# Nanobody variants against a JAB domain-containing protein

Our target was a JAB domain-containing protein.

Target sequence: MRGSSVSPVLHHPDEVSGDITGGHLESPAVKETIAGLAQRGSWEDLWRVAHSMSREVSVLFDSEGSIWVDVGTAGQVRLAPPQGARIPFRLWVHTHPWDAYWSETDLGTLAAYSRILESALVLGHDHMKRARRLGASDTEALAGDGPLSNWSSEPCLPYGAITGGGGGR

Starting nanobody, numbered sequentially along the chain: QVQLVESGGGLVQAGGSLRLSCAASGSDSWVDIYGWYRQAPGKERELVAAINELTGFTYYADSVKGRFTISRDNAKNTVYLQMNSLKPEDTAVYYCAAGQNIDDLDYWGQGTQVTVSS

Here is the predicted structure of the unmutated complex.
């Protein structure tokens, strides 16, 4: 079970909502849909699925593009790489119940994985927050020294904000 | 803001090859996905290939699998579509697009014509 990656397959919304309503939060339809949404960058929809389950969700992309999905509790999910996941990890995504921010636990995770995780994303109800391993860019770091100095400090991005640049919308 | 400029289109005989290029300029740190769409006359625009730099995902439409390859040169901020074994059915205007959600890309190029003669 924990050693198996999840196939990214979008299932029909009725099947997904039926499984959620039935309490089958770790069914193939639910986990495959979560993986499929993450693969496609459908972050707001991913958050909505987690919210409908009243659970935090974690999605991990390994170096080969395999996807691992964990369903946590209402207020917590941990990065728990299975033995089959190959380092370095490309991306760790997890959801919060409402706001996207780095909790104390999240900062601990970023610090612990600073050498083998390339990017992290936390999803909120109408925005998300990202940290990337710093390269040559002029991006500010999460800390001045230590493992958190390897991570970018980036502002939140509201879902859909990219299209609002110059238009009178 | 990101601007996308396609090049490399043209006339080619069936069985031939073309390489499309898409030069991206400007900056938007939240652009993680680049894709190629195509639109033939009288047809709906369709996604041909995409690459998600954040997740490592690559997508190909069934009609082009094994013949087309999408790739990116990060140093040049350029995305390529290598098109091999071209068929008359591949004739279309090809558009480069970019964003963060493969199903709702935000930036679009002007398009480059590809014509495959039989």
């Amino acid at each position: 079970m924990r050693g198996s990656s999840v196939s990214p397959v979008l299932h029909h919304p009725d099947e997904v909502s039926g499984d959620i309503t039935g309490g089958h939060l770790e069914s193939p339809a639910v986990k495959e849909t979560i993986a499929g949404l993450a693969q496609r960058g459908s972050w707001e929809d991913l958050w909505r699925v987690a919210h409908s389950m009243s659970r935090e969700v974690s999605v991990l992309f390994d170096s080969e593009g395999s996807i691992w999905v964990d369903v946590g509790t209402a207020g917590q999910v941990r990065l728990a790489p299975p033995q089959g996941a190959r380092i370095p990890f490309r991306l760790w995504v997890h959801t919060h119940p409402w706001d996207a921010y780095w909790s104390e636990t999240d900062l601990g995770t970023l610090a612990a994985y600073s050498r083998i995780l390339e990017s992290a994303l936390v999803l909120g109800h109408d925005h998300m927050k990202r940290a990337r391993r710093l390269g040559a860019s002029d991006t500010e770091a999460l800390a001045g020294d230590g493992p958190l100095s390897n991570w970018s400090s980036e502002p939140c991005l509201p879902y859909g904000a990219i299209t609002g640049g110059g238009g009178g919308r | 803001q990101v601007q996308l400029v396609e090049s490399g289109g043209g006339l080619v005989q069936a069985g031939g090859s073309l390489r499309l290029s898409c030069a991206a300029s400007g900056s938007d740190s939240w652009v993680d996905i680049y894709g190629w769409y195509r639109q033939a006359p009288g047809k709906e625009r369709e996604l041909v290939a995409a690459i998600n730099e954040l997740t490592g995902f690559t997508y190909y439409a069934d009609s082009v699998k094994g013949r087309f390859t999408i790739s990116r040169d990060n140093a040049k901020n350029t995305v390529y579509l290598q098109m091999n074994s071209l068929k008359p059915e591949d004739t279309a205007v090809y558009y480069c697009a970019a964003g963060q959600n493969i199903d709702d890309l935000d930036y679009w190029g002007q398009g480059t014509q590809v014509t495959v003669s039989s």

Every structure and binding effect described here was computed, not measured.

## 1. N101Q

The N101Q variant, modelled with the target, was seemingly a weaker binder. In CDR3, N101 had rested against target G41 and S42 and hydrogen-bonded to S42. Glutamine kept the packing but lost the bond, probably because its extra carbon displaced the amide.

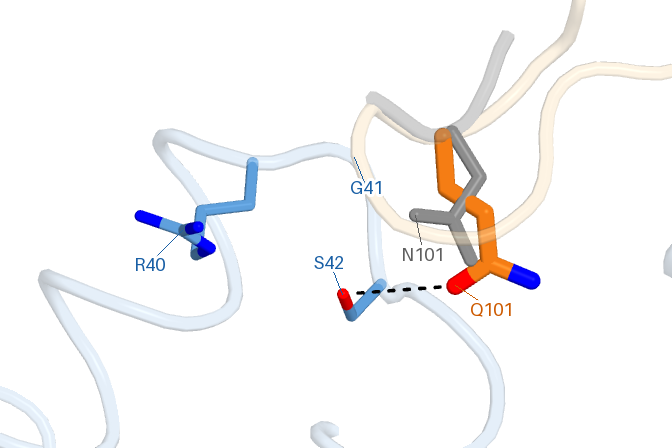
N101Q near target R40, G41 and S42, with the old side chain gray, the new one orange and target residues blue. These views use one predicted model apiece and draw its polar contacts as dashes; some don't hold up in repeat predictions, and the text doesn't count them.

## 2. L54R and N101H

L54R with N101H was a large predicted loss for binding. The complex could not be modelled reliably. L54, in CDR2, had touched target L91, a greasy partner for a charged arginine, and histidine may have missed the bond to target S42. Either could have been responsible.

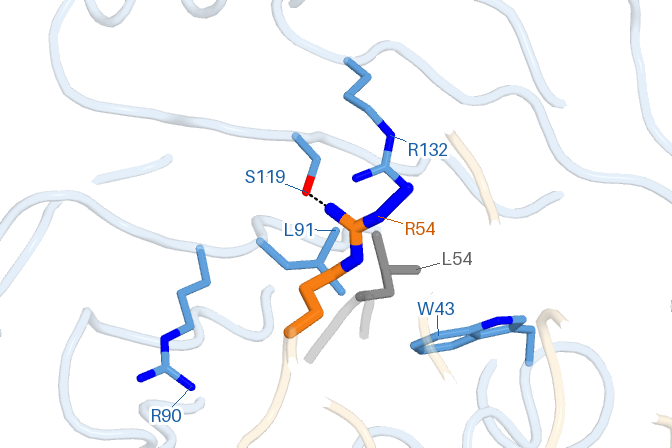
L54R near target R90, L91 and R132.

## 3. L54I and G56R

The L54I/G56R variant was expected to bind more tightly than the parent sequence. I54 kept the contact with target L91, and binder T55 joined it. Where glycine had only grazed target R90, R56 lay against it, despite their like charges. Binder D32 lost its salt bridge to target R130, and binder N52 its bond to the target Q39 backbone. Perhaps the added packing outweighed those costs. We carried both replacements forward.

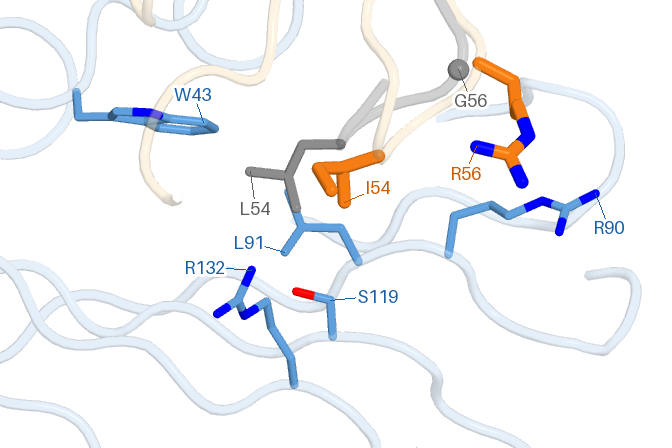
L54I and G56R near target R90 and L91.

## 4. Q100M and I102E

The computed call for Q100M with I102E was a large loss of binding, with no dependable model of the complex. In CDR3, Q100 had touched target I162, while I102 had lain against target R40, their backbones hydrogen-bonded. Glutamate might seem a natural partner for arginine, but this site may have needed a nonpolar side chain. We could not separate its effect from methionine's.

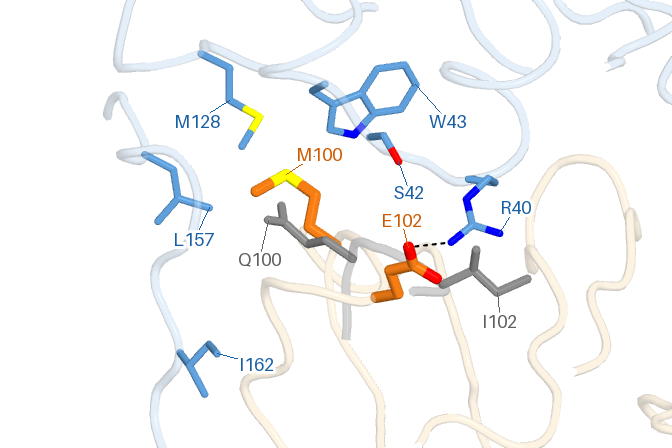
Q100M and I102E near target R40, W43 and I162.

## 5. I102V and D106F

The I102V/D106F variant was, in the model, a far weaker binder. Its placement was too uncertain to read contacts. Valine shortened the side chain facing target R40, while phenylalanine put a bulky ring where CDR3's D106 had met target I162.

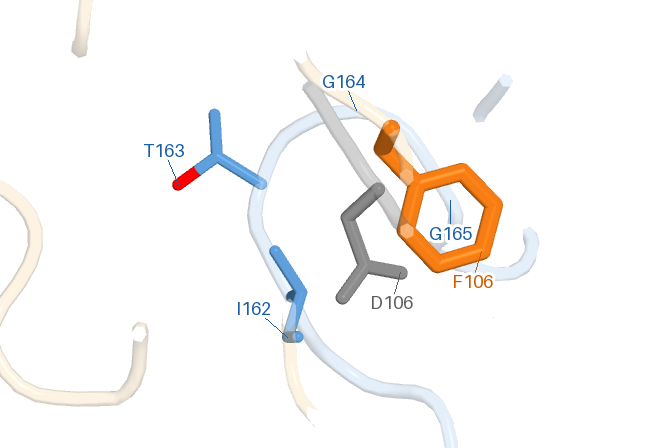
D106F near target I162, T163, G164 and G165.

## 6. T55Y and D106F

T55Y with D106F was a large predicted loss, again without a trustworthy structure. T55, in CDR2, had nestled against target F61 and L91, where tyrosine may have been too big. D106F was a suspect, being shared with the previous variant, but it was never tried alone.

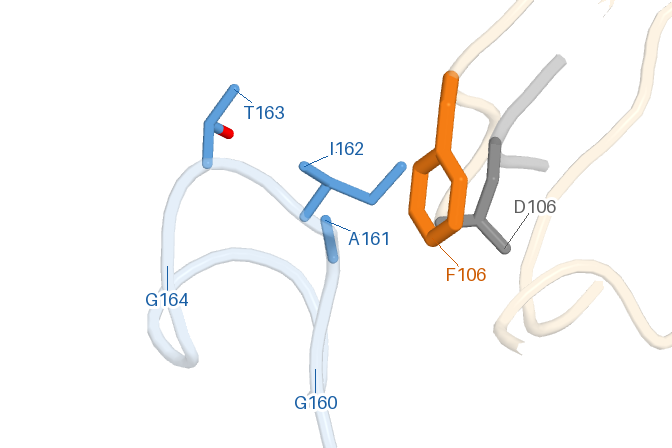
D106F near target A161, I162 and T163.

## 7. Q100S and I102L

The Q100S/I102L variant was expected to bind about as well as the parent sequence, which we retained. Serine only brushed target I162 and nearby residues, and binder I54 slipped off target L91. Leucine preserved both the packing and the backbone bond with target R40, suggesting that it could stand in for isoleucine.

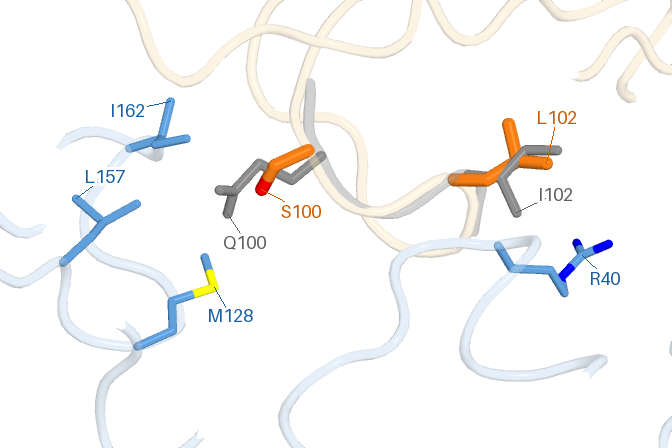
Q100S and I102L near target R40, M128 and I162.

## 8. F57L and I102L

The computed call for F57L with I102L was a gain in binding. L102 again held target R40. The visible change was in CDR2: F57 had leaned on target Q39, whereas L57 settled against target F61, G65 and I67. That nonpolar patch plausibly suited leucine, although F57L was not tested alone. Both replacements entered the parent sequence.

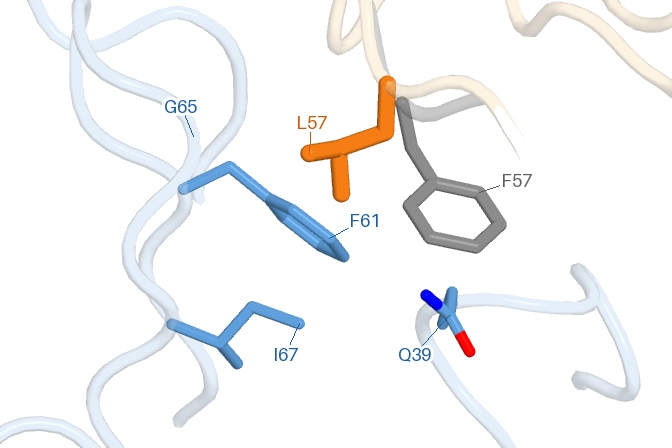
F57L near target Q39, F61, G65 and I67.

## 9. I54L and L57H

The I54L/L57H variant, as modelled, appeared to be a far weaker binder. L54 still touched target L91. H57 kept leucine's partners, added target Q39 and hydrogen-bonded to the target G65 backbone. Elsewhere, new polar contacts formed, while binder S29 lost a hydrogen bond to target R130 and binder T55 left target L91. Burying a polar ring may have been costly, but the contacts did not explain so large a drop.

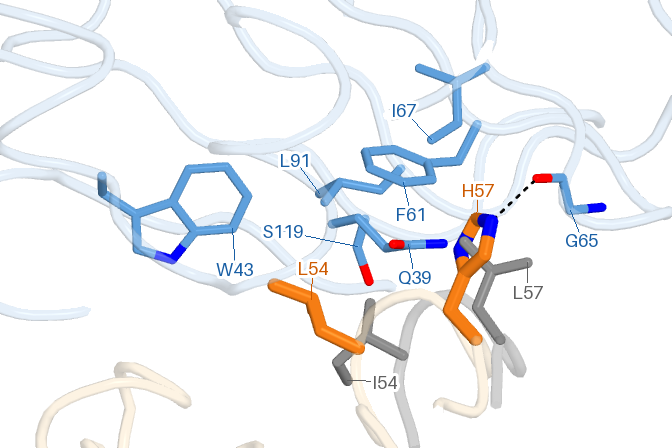
L57H and I54L near target F61, G65, I67 and L91.

## 10. T55I and Q100S

T55I with Q100S was a predicted loss for binding. I55 kept target F61 and L91 and reached target Q39, but binder L57 came away from target F61 and I67, perhaps crowded out. Q100 had lain against target W43 and M128 in this parent sequence, and serine made only glancing contacts. A new salt bridge from binder D104 to target R169 apparently did not compensate.

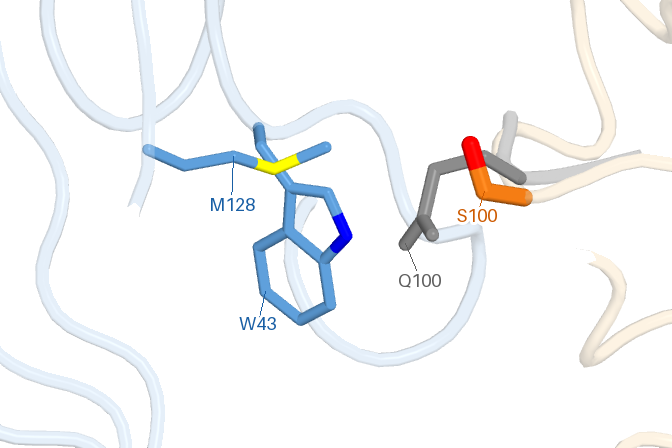
Q100S near target W43 and M128.

## 11. I54L and Q100S

The I54L/Q100S variant was expected to bind much less tightly than the parent sequence. L54 spread from target L91 to L121, R130 and R132, and S100 traded glutamine's packing for a backbone bond to target W43. Meanwhile, binder S29 and N101 lost hydrogen bonds to target R130 and S42, respectively, and binder L57 left target I67. Both variants restoring L54 fared poorly, which hinted that isoleucine fitted this loop better, though neither isolated it.

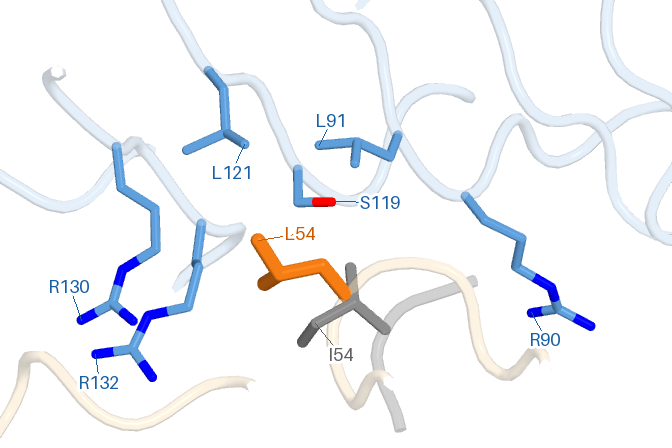
I54L near target L91, L121, R130 and R132.

## 12. L105M

The computed call for L105M was a gain in binding. Neither side chain at this CDR3 position made lasting contact with the target, and binder N101 even lost its packing against target S42. The contacts did not explain the gain, though an effect on loop shape was possible. We carried M105 forward.

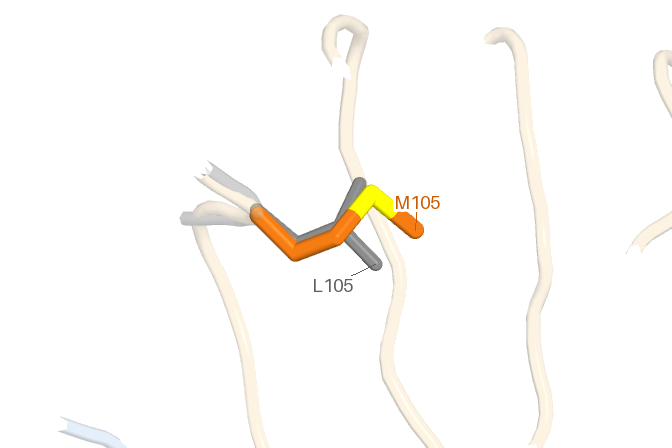
L105M, with no target residue close enough to draw.

## 13. Y107R

The Y107R variant, modelled in the complex, was seemingly a weaker binder. In CDR3, Y107 had stretched along target I162, T163, G164 and G165, hydrogen-bonding to the T163 backbone. Arginine kept only the I162 contact. A flat ring probably covered this glycine-rich stretch better than a flexible, charged chain.

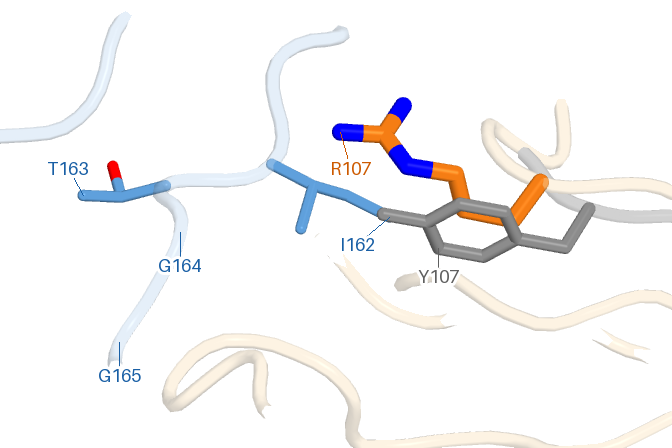
Y107R near target I162, T163, G164 and G165.

## 14. L102I and Y107R

L102I with Y107R was a predicted loss for binding. Isoleucine held target R40 just as leucine had, while R107 merely skimmed the stretch that tyrosine had covered. Since Y107R alone had also fallen short, it was the likelier cause.

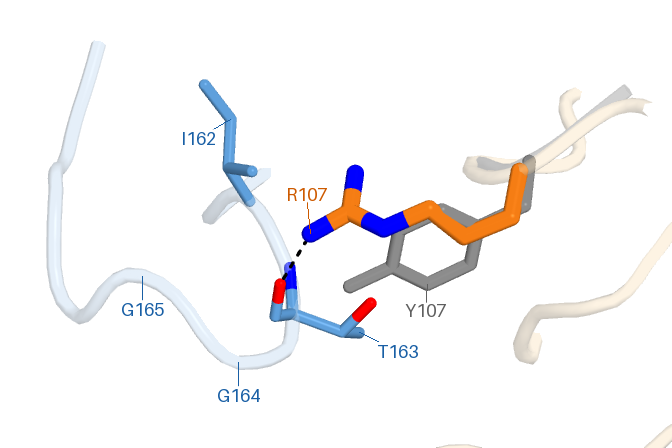
Y107R beside target I162 through G165.

## 15. I33D and Y59Q

The I33D/Y59Q variant was expected to bind far less tightly than the parent sequence. I33, in CDR1, had grazed target R40, and aspartate found no steady partner. In CDR2, Q59 made firmer contact with target Q39 than tyrosine had, but binder N101 lost its bond to target S42. A charge at position 33 may have unsettled the binder's loops.

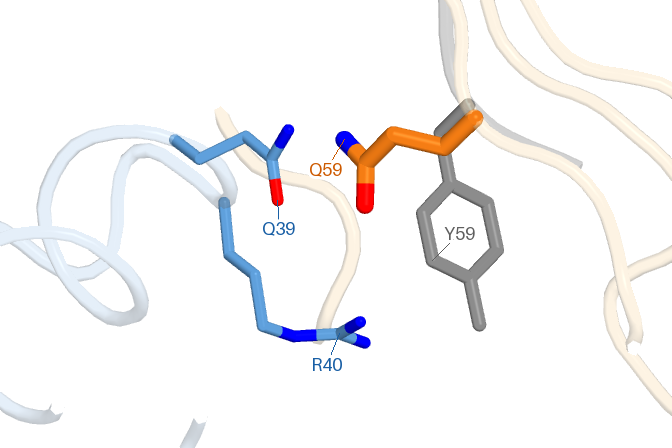
Y59Q near target Q39 and R40.

## 16. T55L and L57V

The computed call for T55L with L57V was a loss of binding. L55 kept target F61 and L91 and gained a backbone bond to target R90. However, V57 lost the target F61, G65 and I67 patch, perhaps being too short, and binder I54 left target L91.

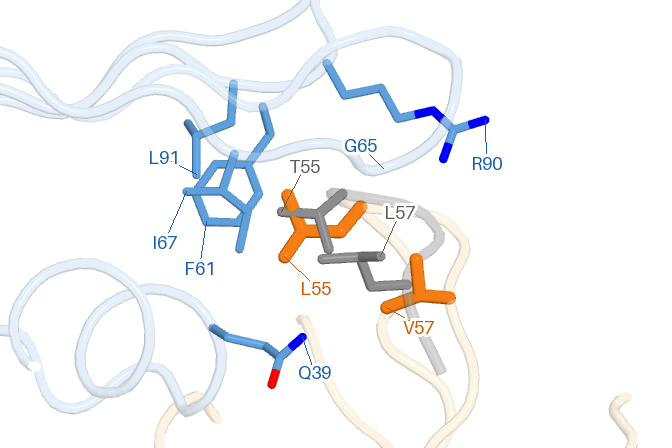
T55L and L57V near target F61, I67, R90 and L91.

## What the predictions favored

The best design carried L54I, G56R, F57L, I102L and L105M, and was predicted to bind far better than the start, with a confidently modelled interface.

Final sequence: QVQLVESGGGLVQAGGSLRLSCAASGSDSWVDIYGWYRQAPGKERELVAAINEITRLTYYADSVKGRFTISRDNAKNTVYLQMNSLKPEDTAVYYCAAGQNLDDMDYWGQGTQVTVSS

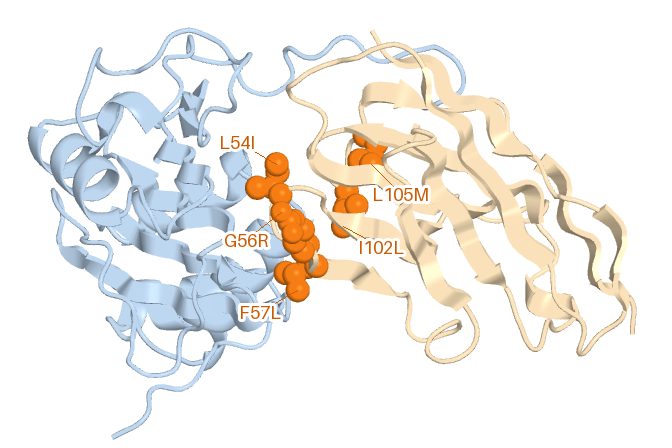
The whole final complex, with the target pale blue, the binder pale orange and side chains differing from the start as orange spheres.

In CDR2, the predictions favored compact side chains: I54 and T55 against target L91, and L57 across target F61, G65 and I67. Binder R56 lay beside target R90 but formed a salt bridge with target E118, which may have offset the repulsion. In CDR1, W30 covered target L121, M128, L157 and I162, and S29 hydrogen-bonded to target R130, though neither binder position was varied.

In CDR3, the models favored asparagine at 101 to bond with target S42, and leucine or isoleucine at 102 against target R40, which also paired with binder D103. Binder Q100, D106 and Y107 gathered around target I162, with the tyrosine ring extending along the following loop. Methionine was preferred at 105, for unclear reasons.

The clearest things to avoid, by prediction, were lengthening N101 to glutamine and trading Y107 for arginine. Paired replacements also cautioned, less directly, against larger side chains at binder position 55, histidine or valine at 57, phenylalanine at 106, and charges at 33, 54 or 102.